The target is an HD domain-containing protein from Bacillota.

Target sequence: MNRVTQLQIELLKIIDAQDATIRRDETLDWERLHMASSARVAWLLALQRGVDPELAAAAAAVHDYGRIVTGKQPDHAEAGYLPVQEFLKNTGLFTAEEIAVIALAVKNHSSKTVVGTPVEEIVKDADVIDCYQYGLPFDRPEKKDRYEAWLRETTHAGAPA

Starting antibody Fv, with each chain numbered sequentially: VH: EVQLQQSGAELVRPGASVKLSCTASGFTITFYLIHWVKQRPEQGLEWIGRILAPNGDAEYDPSFQGKATITADTSSNTAYLELSSLTSEDTAVYYCTRFDILRAKRRQYWGQGTSVTVSS VL: DIQMTQSPASLSASVGETVTITCRASGNGIINVAWYQQKQGKSPQLLVYNTDKLADGVPSRFSGSGSGTQYSLKINSLQPEDFGSYYCQHRYSGSDDTFGGGTKLEVK

Co-folded model of the target and the binder:
Amino acid sequence: MNRVTQLQIELLKIIDAQDATIRRDETLDWERLHMASSARVAWLLALQRGVDPELAAAAAAVHDYGRIVTGKQPDHAEAGYLPVQEFLKNTGLFTAEEIAVIALAVKNHSSKTVVGTPVEEIVKDADVIDCYQYGLPFDRPEKKDRYEAWLRETTHAGAPA
Amino acid sequence: EVQLQQSGAELVRPGASVKLSCTASGFTITFYLIHWVKQRPEQGLEWIGRILAPNGDAEYDPSFQGKATITADTSSNTAYLELSSLTSEDTAVYYCTRFDILRAKRRQYWGQGTSVTVSS
Amino acid sequence: DIQMTQSPASLSASVGETVTITCRASGNGIINVAWYQQKQGKSPQLLVYNTDKLADGVPSRFSGSGSGTQYSLKINSLQPEDFGSYYCQHRYSGSDDTFGGGTKLEVK
Repeated sequence: MNRVTQLQIELLKIIDAQDATIRRDETLDWERLHMASSARVAWLLALQRGVDPELAAAAAAVHDYGRIVTGKQPDHAEAGYLPVQEFLKNTGLFTAEEIAVIALAVKNHSSKTVVGTPVEEIVKDADVIDCYQYGLPFDRPEKKDRYEAWLRETTHAGAPA
Repeated sequence: EVQLQQSGAELVRPGASVKLSCTASGFTITFYLIHWVKQRPEQGLEWIGRILAPNGDAEYDPSFQGKATITADTSSNTAYLELSSLTSEDTAVYYCTRFDILRAKRRQYWGQGTSVTVSS
Repeated sequence: DIQMTQSPASLSASVGETVTITCRASGNGIINVAWYQQKQGKSPQLLVYNTDKLADGVPSRFSGSGSGTQYSLKINSLQPEDFGSYYCQHRYSGSDDTFGGGTKLEVK
């Protein structure tokens, strides 16, 4: 069992411990679905882009950690930054370098108009792709821009380098 | 081109302090952990500690607590290692280093090392 | 307090030979090991990370393996440029990095 799968099992325990009756935003079932599928999208994007796929998938799996533990959408990216570091450390699966990269992607994933690290960009794209493929509309133009850029990248797969 | 350029050799007296520098080019230290490593003559490598530059968050091997102080200055793109209360055991080459873990295959960049000699 | 024992401390070998260097931890809790090569008068260089993954630019004659408390670096078909010192570094989740004592690989 790879460490992304082990991470997701530990994250399911965190999700299961949350009180659904006091959540203001997103159901716990959405959190389970989104963390699972967005991690798979991130893995595939990482392979296409020459980025470490475990690192990208782990970052995508935990990207909404701030909303998972608070039940609140506003500022959830920032709210996840410190707690996700402690969570990752406690799993026993990641080095300090890896935790720093993952946490930065968590912190910045809502800033879709900004270009960050390669892992950060994969998480932003995976988030947009996953949400749209579940049927959620683009509520900001930068999300549509990312989806359309991904479509162009995908339809030109195998084009001359 | 990614480079870590370290300050020049130091000859210092016992009991004094020294501050070594490690200046980055080709990247900003804001997003990377900078590590410091000690190597005494004819001896192996010892990890001293690391810093995440924007926060000033430094962590140390327990054996270097109180001996080493790691700091960074993002405006000059430079990390520092300060060694206090120098003894002959501090005579060593000191390296700074950073990892690149964002690509599918990892790299690590090392400074050229700074020689510190503690003698009367 | 976990100690890393690297063996052998020195090793003589000829070009074309296969050598194995080992690292053993005194206790559990290591998640992976990195391996480094250091040539005389030069900075160390990363060879292997996460126990068995080759760093960028490292030839395939190098391989790493291990789990738990036992880890190894294997060099198949030694080349003249492979002589020097080798260090393991054990890694823990989110914390301490500790080097083994080193192995000096010399030409026979």

All structures and effects described here come from a structural model, so they are plausible predictions that no measurement has verified.

What happens if we make the heavy-chain swaps L33K in CDR-H1 and I101N in CDR-H3? The pair is predicted to be very harmful, and the model can no longer place the antibody reliably. In the parent sequence, L33 rests against the target's A96 and E97, and I101 nestles among its L55, E97, E98 and V101. Charged and polar replacements probably spoil this close fit, though we cannot say which matters more. Both are dropped.

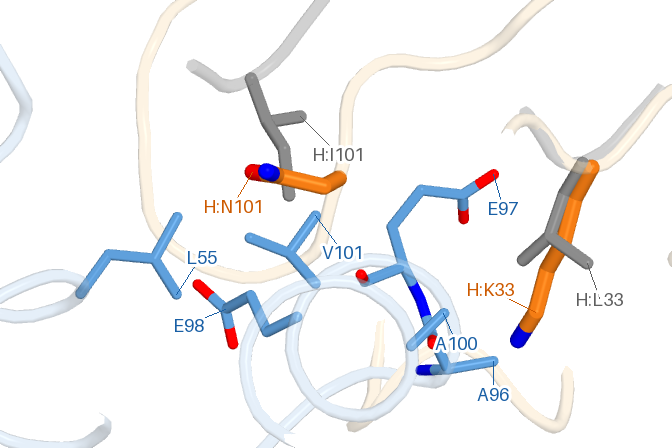
Heavy-chain L33K and I101N laid onto the parent's pose near target L55, A96, E97, E98, A100 and V101, with old side chains gray, new ones orange and target residues blue. In every panel, a dashed line is a polar contact in that particular model; the discussion ignores those that don't recur across predictions.

How about light-chain I31L, in CDR-L1? This swap is predicted to be harmless, but no improvement. Isoleucine lies against the target's F94, whereas leucine finds no lasting partner, and heavy-chain L102 also slips off target T117. Neither contact seems essential here. The parent sequence stays.

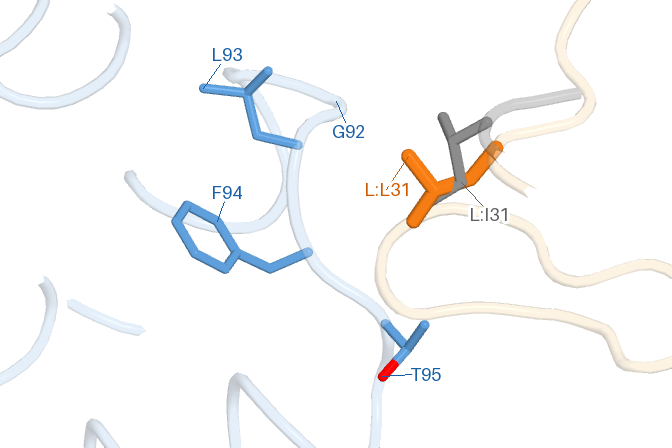
Light-chain I31L beside target G92, L93, F94 and T95.

Suppose we combine heavy-chain F31D in CDR-H1 with light-chain N32H in CDR-L1? Together they are predicted to be helpful, and this design becomes the parent sequence. Aspartate gives up the phenylalanine's contact with target L104. Meanwhile, where asparagine only grazed target T95, histidine lies along L93, F94 and T95 and hydrogen-bonds to the backbone of G92, L93 and F94. A polar ring suits a loop with exposed backbone, which may outweigh a few contacts lost elsewhere, but neither swap is tested alone.

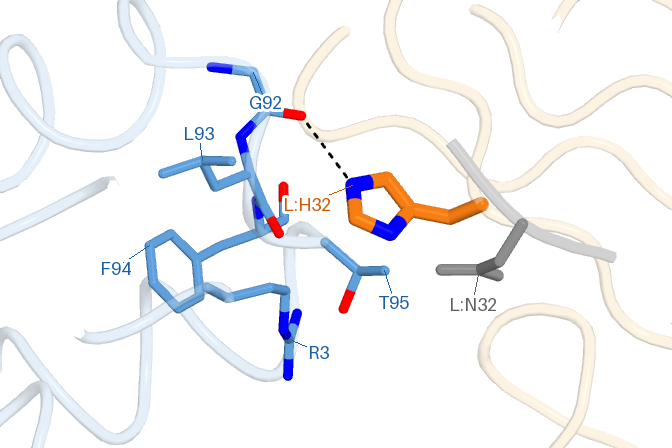
Light-chain N32H with target R3, G92, L93, F94 and T95.

What does a proline do in CDR-H3, as heavy-chain A104P? It is predicted to be harmless. Alanine makes a backbone hydrogen bond with target G50, while proline, which has no amide hydrogen, leans on G50 and V51 instead. Light-chain S93 also regains a bond to the backbone of target K89. The exchange appears even, and alanine stays.

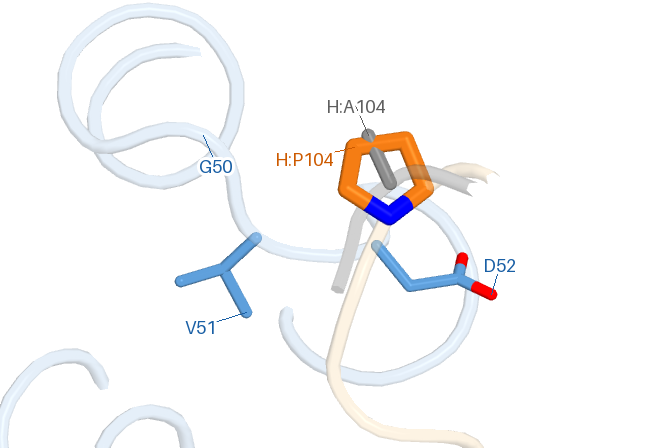
Heavy-chain A104P next to target G50, V51 and D52.

Does one added methyl group matter, as in light-chain S93T in CDR-L3? It is predicted to be harmful. Serine only brushes the target around K89, F94 to A96 and I99. Threonine presses on K89 and I99, but light-chain N50 loses its hydrogen bond to target E98. The branched side chain may nudge the light chain out of position, so we keep serine.

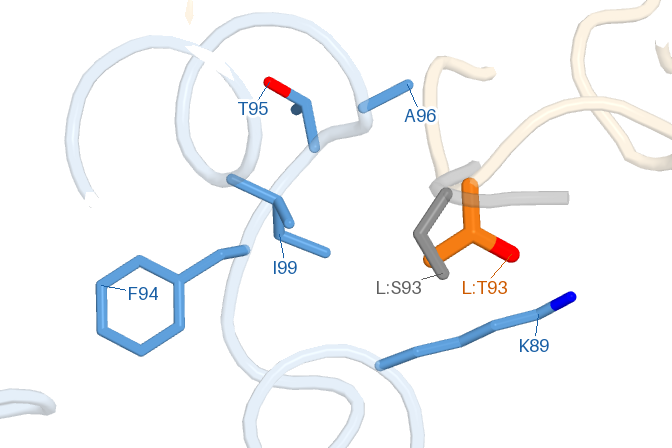
Light-chain S93T among target K89, F94, T95, A96 and I99.

And trading one positive charge for another in CDR-L3, with light-chain R91K? The prediction is that it is harmless. Arginine touches target T95 and forms a salt bridge with E97. Lysine barely reaches T95 and makes no bridge, and light-chain H32 comes away from target L93. The contacts do not explain why these losses cost so little. Arginine remains.

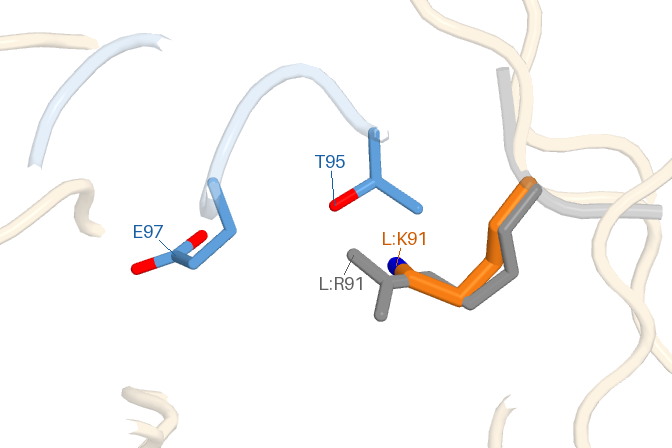
Light-chain R91K with target T95 and E97.

What do you expect from heavy-chain Y32S and H35Y, both in the CDR-H1 region? The two are predicted to be helpful and enter the parent sequence. Position 32 has no stable target contact before or after. At 35, histidine both touches and hydrogen-bonds to target E97, and tyrosine keeps the hydrogen bond. Its longer reach may suit the carboxylate better, but the contacts show no clear gain, and the credit belongs to the pair.

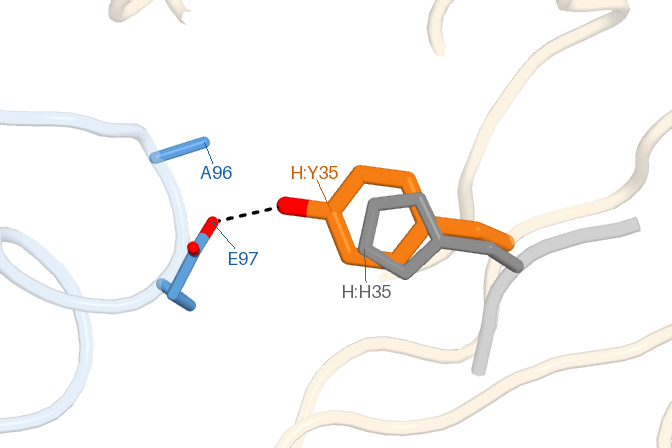
Heavy-chain H35Y near target A96 and E97.

Where does heavy-chain R103H, in CDR-H3, take us? It is predicted to be harmless and is not kept. Both side chains merely skim the target's loop from G50 to D52, although the neighboring heavy-chain L102 gains contact with target P118. Position 103 seems peripheral, with little riding on its charge.

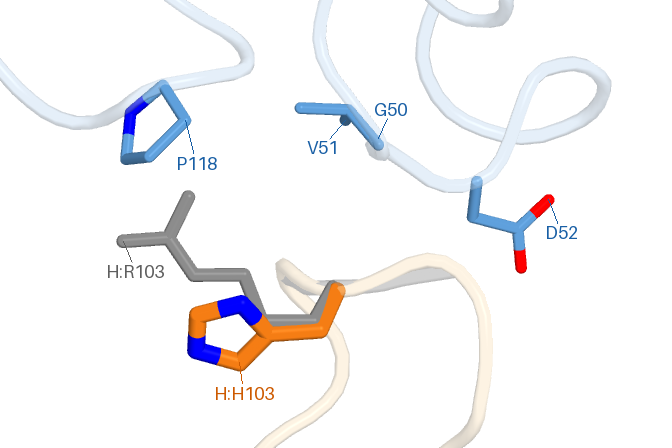
Heavy-chain R103H with target G50, V51, D52 and P118.

Now, what about lysines in CDR-H1 and CDR-H3, through heavy-chain Y35K and L102K? This design is predicted to be very harmful, with no dependable binding pose. In the parent sequence, Y35 hydrogen-bonds to target E97 and L102 sits against target V101. Lysine might seem a natural partner for glutamate, but a flexible, charged chain may not substitute for a rigid ring. Either swap could be responsible, and both are discarded.

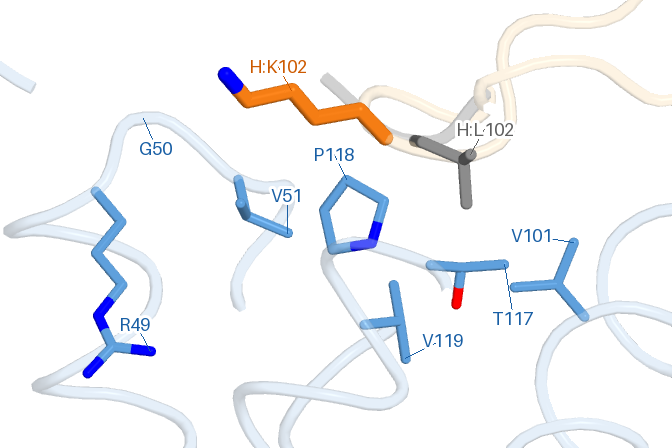
Heavy-chain L102K with target R49, G50, V51, V101, T117, P118 and V119.

What if both heavy-chain R103W and R106N are made in CDR-H3? The result is again predicted to be very harmful, leaving the pose uncertain. R103 hardly engages the target, but R106 forms salt bridges with its D52 and E98, despite lying near the like-charged R3. Since histidine is tolerated at 103, the loss of R106 is the likelier cause, though tryptophan's bulk could contribute. Both arginines stay.

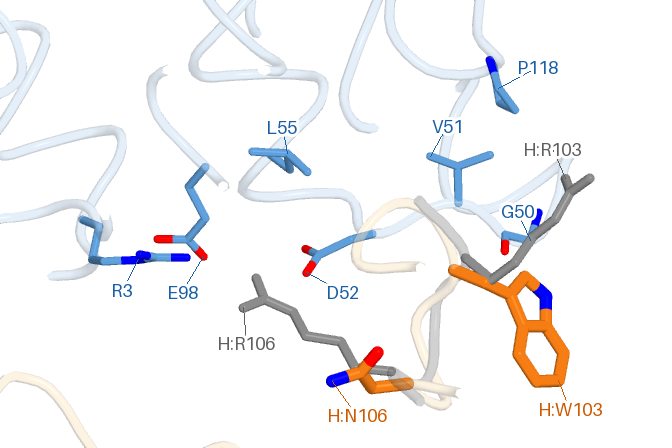
Heavy-chain R103W and R106N with target R3, G50, V51, D52, L55, E98 and P118.

How does heavy-chain Y35A fare by itself? It is predicted to be very harmful, and the model finds no convincing complex. Alanine cannot make tyrosine's hydrogen bond to target E97 and probably leaves a cavity. With histidine and tyrosine both workable, this position seems to need a ring that can donate a hydrogen bond. We keep tyrosine.

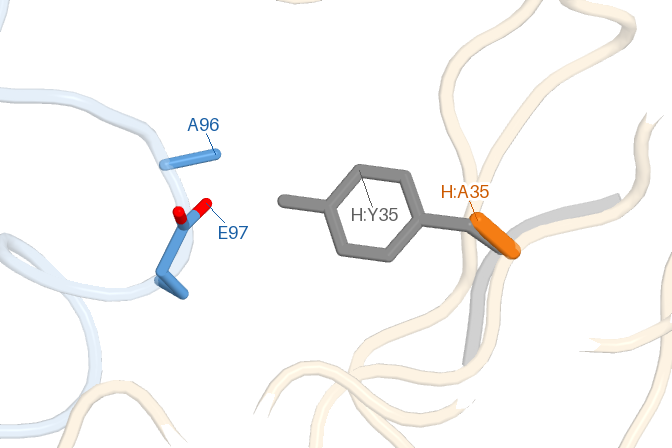
Heavy-chain Y35A laid onto the parent's pose near target A96 and E97.

What about shrinking a CDR-L3 residue with light-chain Y92S? This swap is predicted to be helpful and joins the parent sequence. Tyrosine makes only glancing contact with target F94, T95 and A96. With serine, the antibody's backbone hydrogen-bonds to the backbone of A96. Removing the ring probably lets the loop settle against the start of the target's helix.

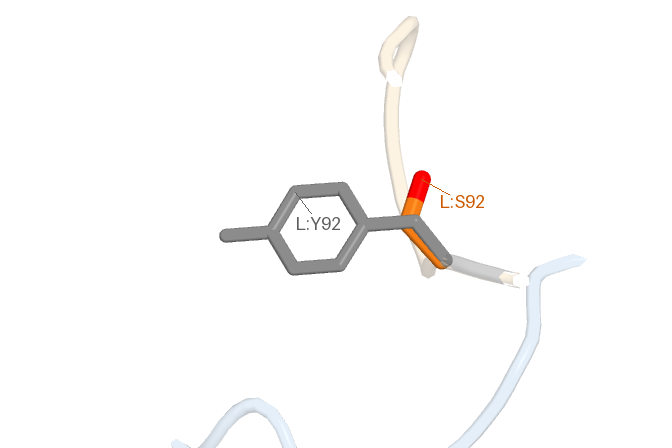
Light-chain Y92S, with no target residue close enough to be drawn.

Further along that loop, what comes of light-chain G94S? It is predicted to be harmless. Glycine just brushes target K89, and serine holds no consistent contact, so little seems at stake. Glycine is retained.

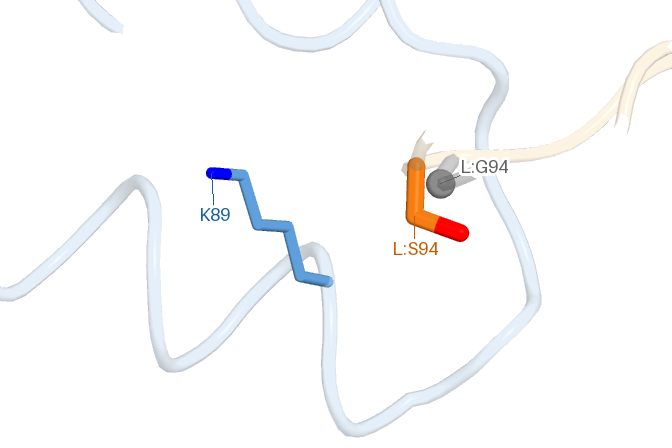
Light-chain G94S near target K89.

What happens when light-chain R91K is made in the current parent sequence? This time it is predicted to be harmful. Lysine preserves arginine's salt bridge to target E97 and touches T95, but the heavy chain's contacts shift. Its Y35 and R50 now meet target E97 and its L52 meets A100, while its L33, L102 and R106 lose their packing on target A96, T117 and E98, respectively. The shorter side chain may draw the antibody into a poorer fit, so a swap tolerated in one background can cost something in another. Arginine stays.

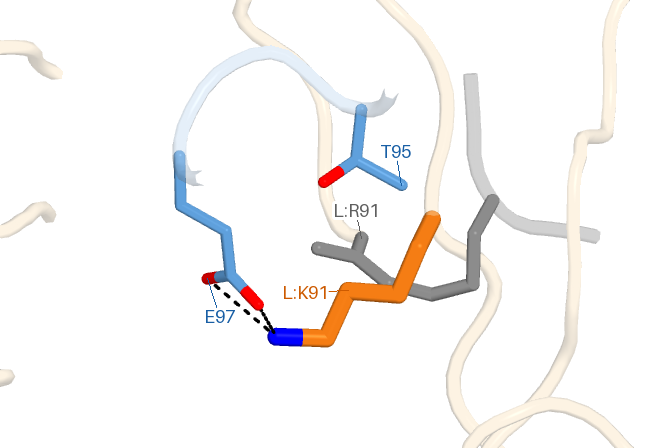
Light-chain R91K alongside target T95 and E97.

How would you judge heavy-chain F99R with I101V, both in CDR-H3? They are predicted to be very harmful and are set aside. Arginine replaces phenylalanine's packing on target E97 with a salt bridge, but valine retains only E97, losing isoleucine's contacts with L55, E98 and V101. Heavy-chain CDR-H2 gains contact with target A100 and L104, while heavy-chain L33, L102 and R106 again lose packing. The new bridge apparently cannot make up for the lost fit, though the two swaps are not separated.

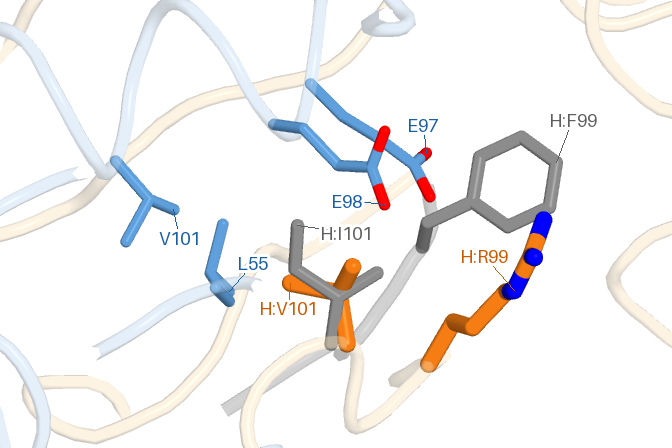
Heavy-chain F99R and I101V with target L55, E97, E98 and V101.

What does an acid do in CDR-H3, as heavy-chain L102E? It is predicted to be helpful, and the parent sequence takes it on. Leucine simply rests on target V101 and T117. Glutamate lies against V101, P118 and V119, hydrogen-bonds to T117 and the backbone of V119, and adds a backbone-to-backbone bond with target D52. Its carbon stem seems to preserve the packing while its carboxylate accepts hydrogen bonds at the start of a helix, something neither leucine nor lysine can do.

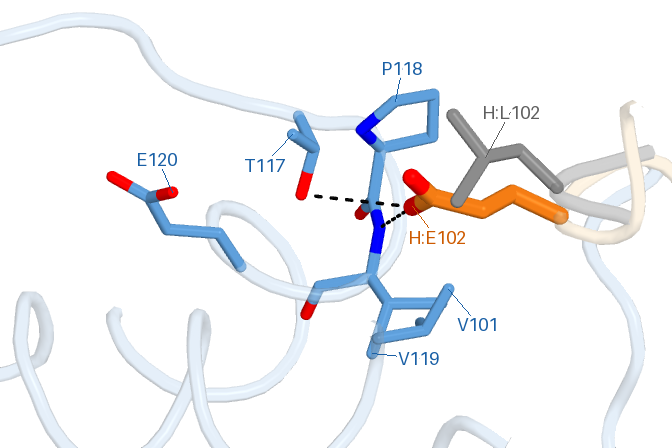
Heavy-chain L102E with target V101, T117, P118, V119 and E120.

What follows from heavy-chain N55D in CDR-H2 together with light-chain I31P in CDR-L1? The pair is predicted to be harmless, and neither is adopted. Aspartate turns asparagine's faint contact with target Y81 into a hydrogen bond, while proline keeps isoleucine's contact with target L93 but loses G92. The changes may cancel, or both may matter little.

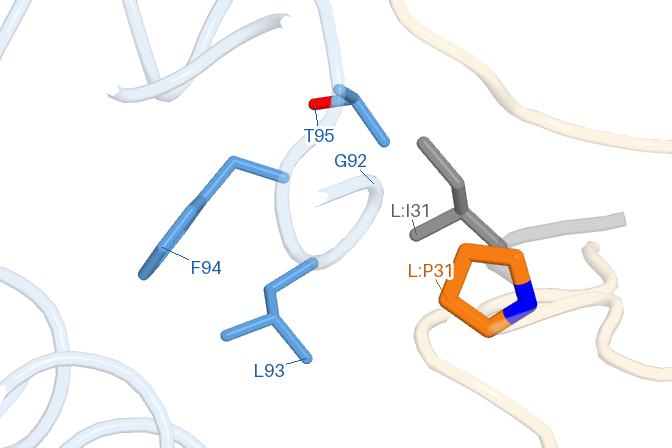
Light-chain I31P beside target G92, L93, F94 and T95.

The best design overall carries heavy-chain F31D, Y32S, H35Y and L102E with light-chain N32H and Y92S. It is predicted to be far better than the starting antibody, and its interface is modelled with confidence.

Final sequence: VH: EVQLQQSGAELVRPGASVKLSCTASGFTITDSLIYWVKQRPEQGLEWIGRILAPNGDAEYDPSFQGKATITADTSSNTAYLELSSLTSEDTAVYYCTRFDIERAKRRQYWGQGTSVTVSS VL: DIQMTQSPASLSASVGETVTITCRASGNGIIHVAWYQQKQGKSPQLLVYNTDKLADGVPSRFSGSGSGTQYSLKINSLQPEDFGSYYCQHRSSGSDDTFGGGTKLEVK

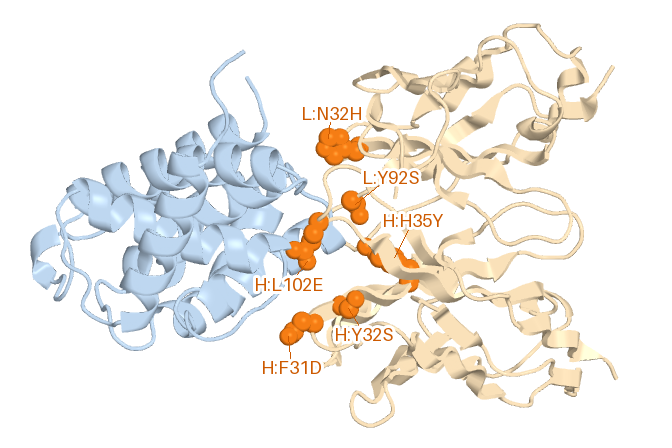
The final complex, with the target pale blue, the antibody pale orange and side chains that differ from the start shown as orange spheres.

So what does this target want from a binder? The predictions favor a close fit around its helix from A96 to V101, centered on E97. That glutamate is best met by a hydrogen-bonding ring at heavy-chain 35 and arginine at light-chain 91, with hydrophobic heavy-chain L33, F99 and I101 packed around it. Heavy-chain R106 supplies positive charge for target D52 and E98, although the evidence for it and for those hydrophobic residues comes from paired swaps.

Around this center, the predictions favor glutamate at heavy-chain 102, facing target T117 to V119, and small serines at light-chain 92 and 93. Histidine at light-chain 32, which in the final design touches target T95 and hydrogen-bonds to R3, is part of a favorable pair. Light-chain 31 and 94 and heavy-chain 103 and 104 appear more forgiving. The models argue against removing the ring at heavy-chain 35, branching at light-chain 93, and giving up central packing for extra positive charge, even beside the target's glutamates.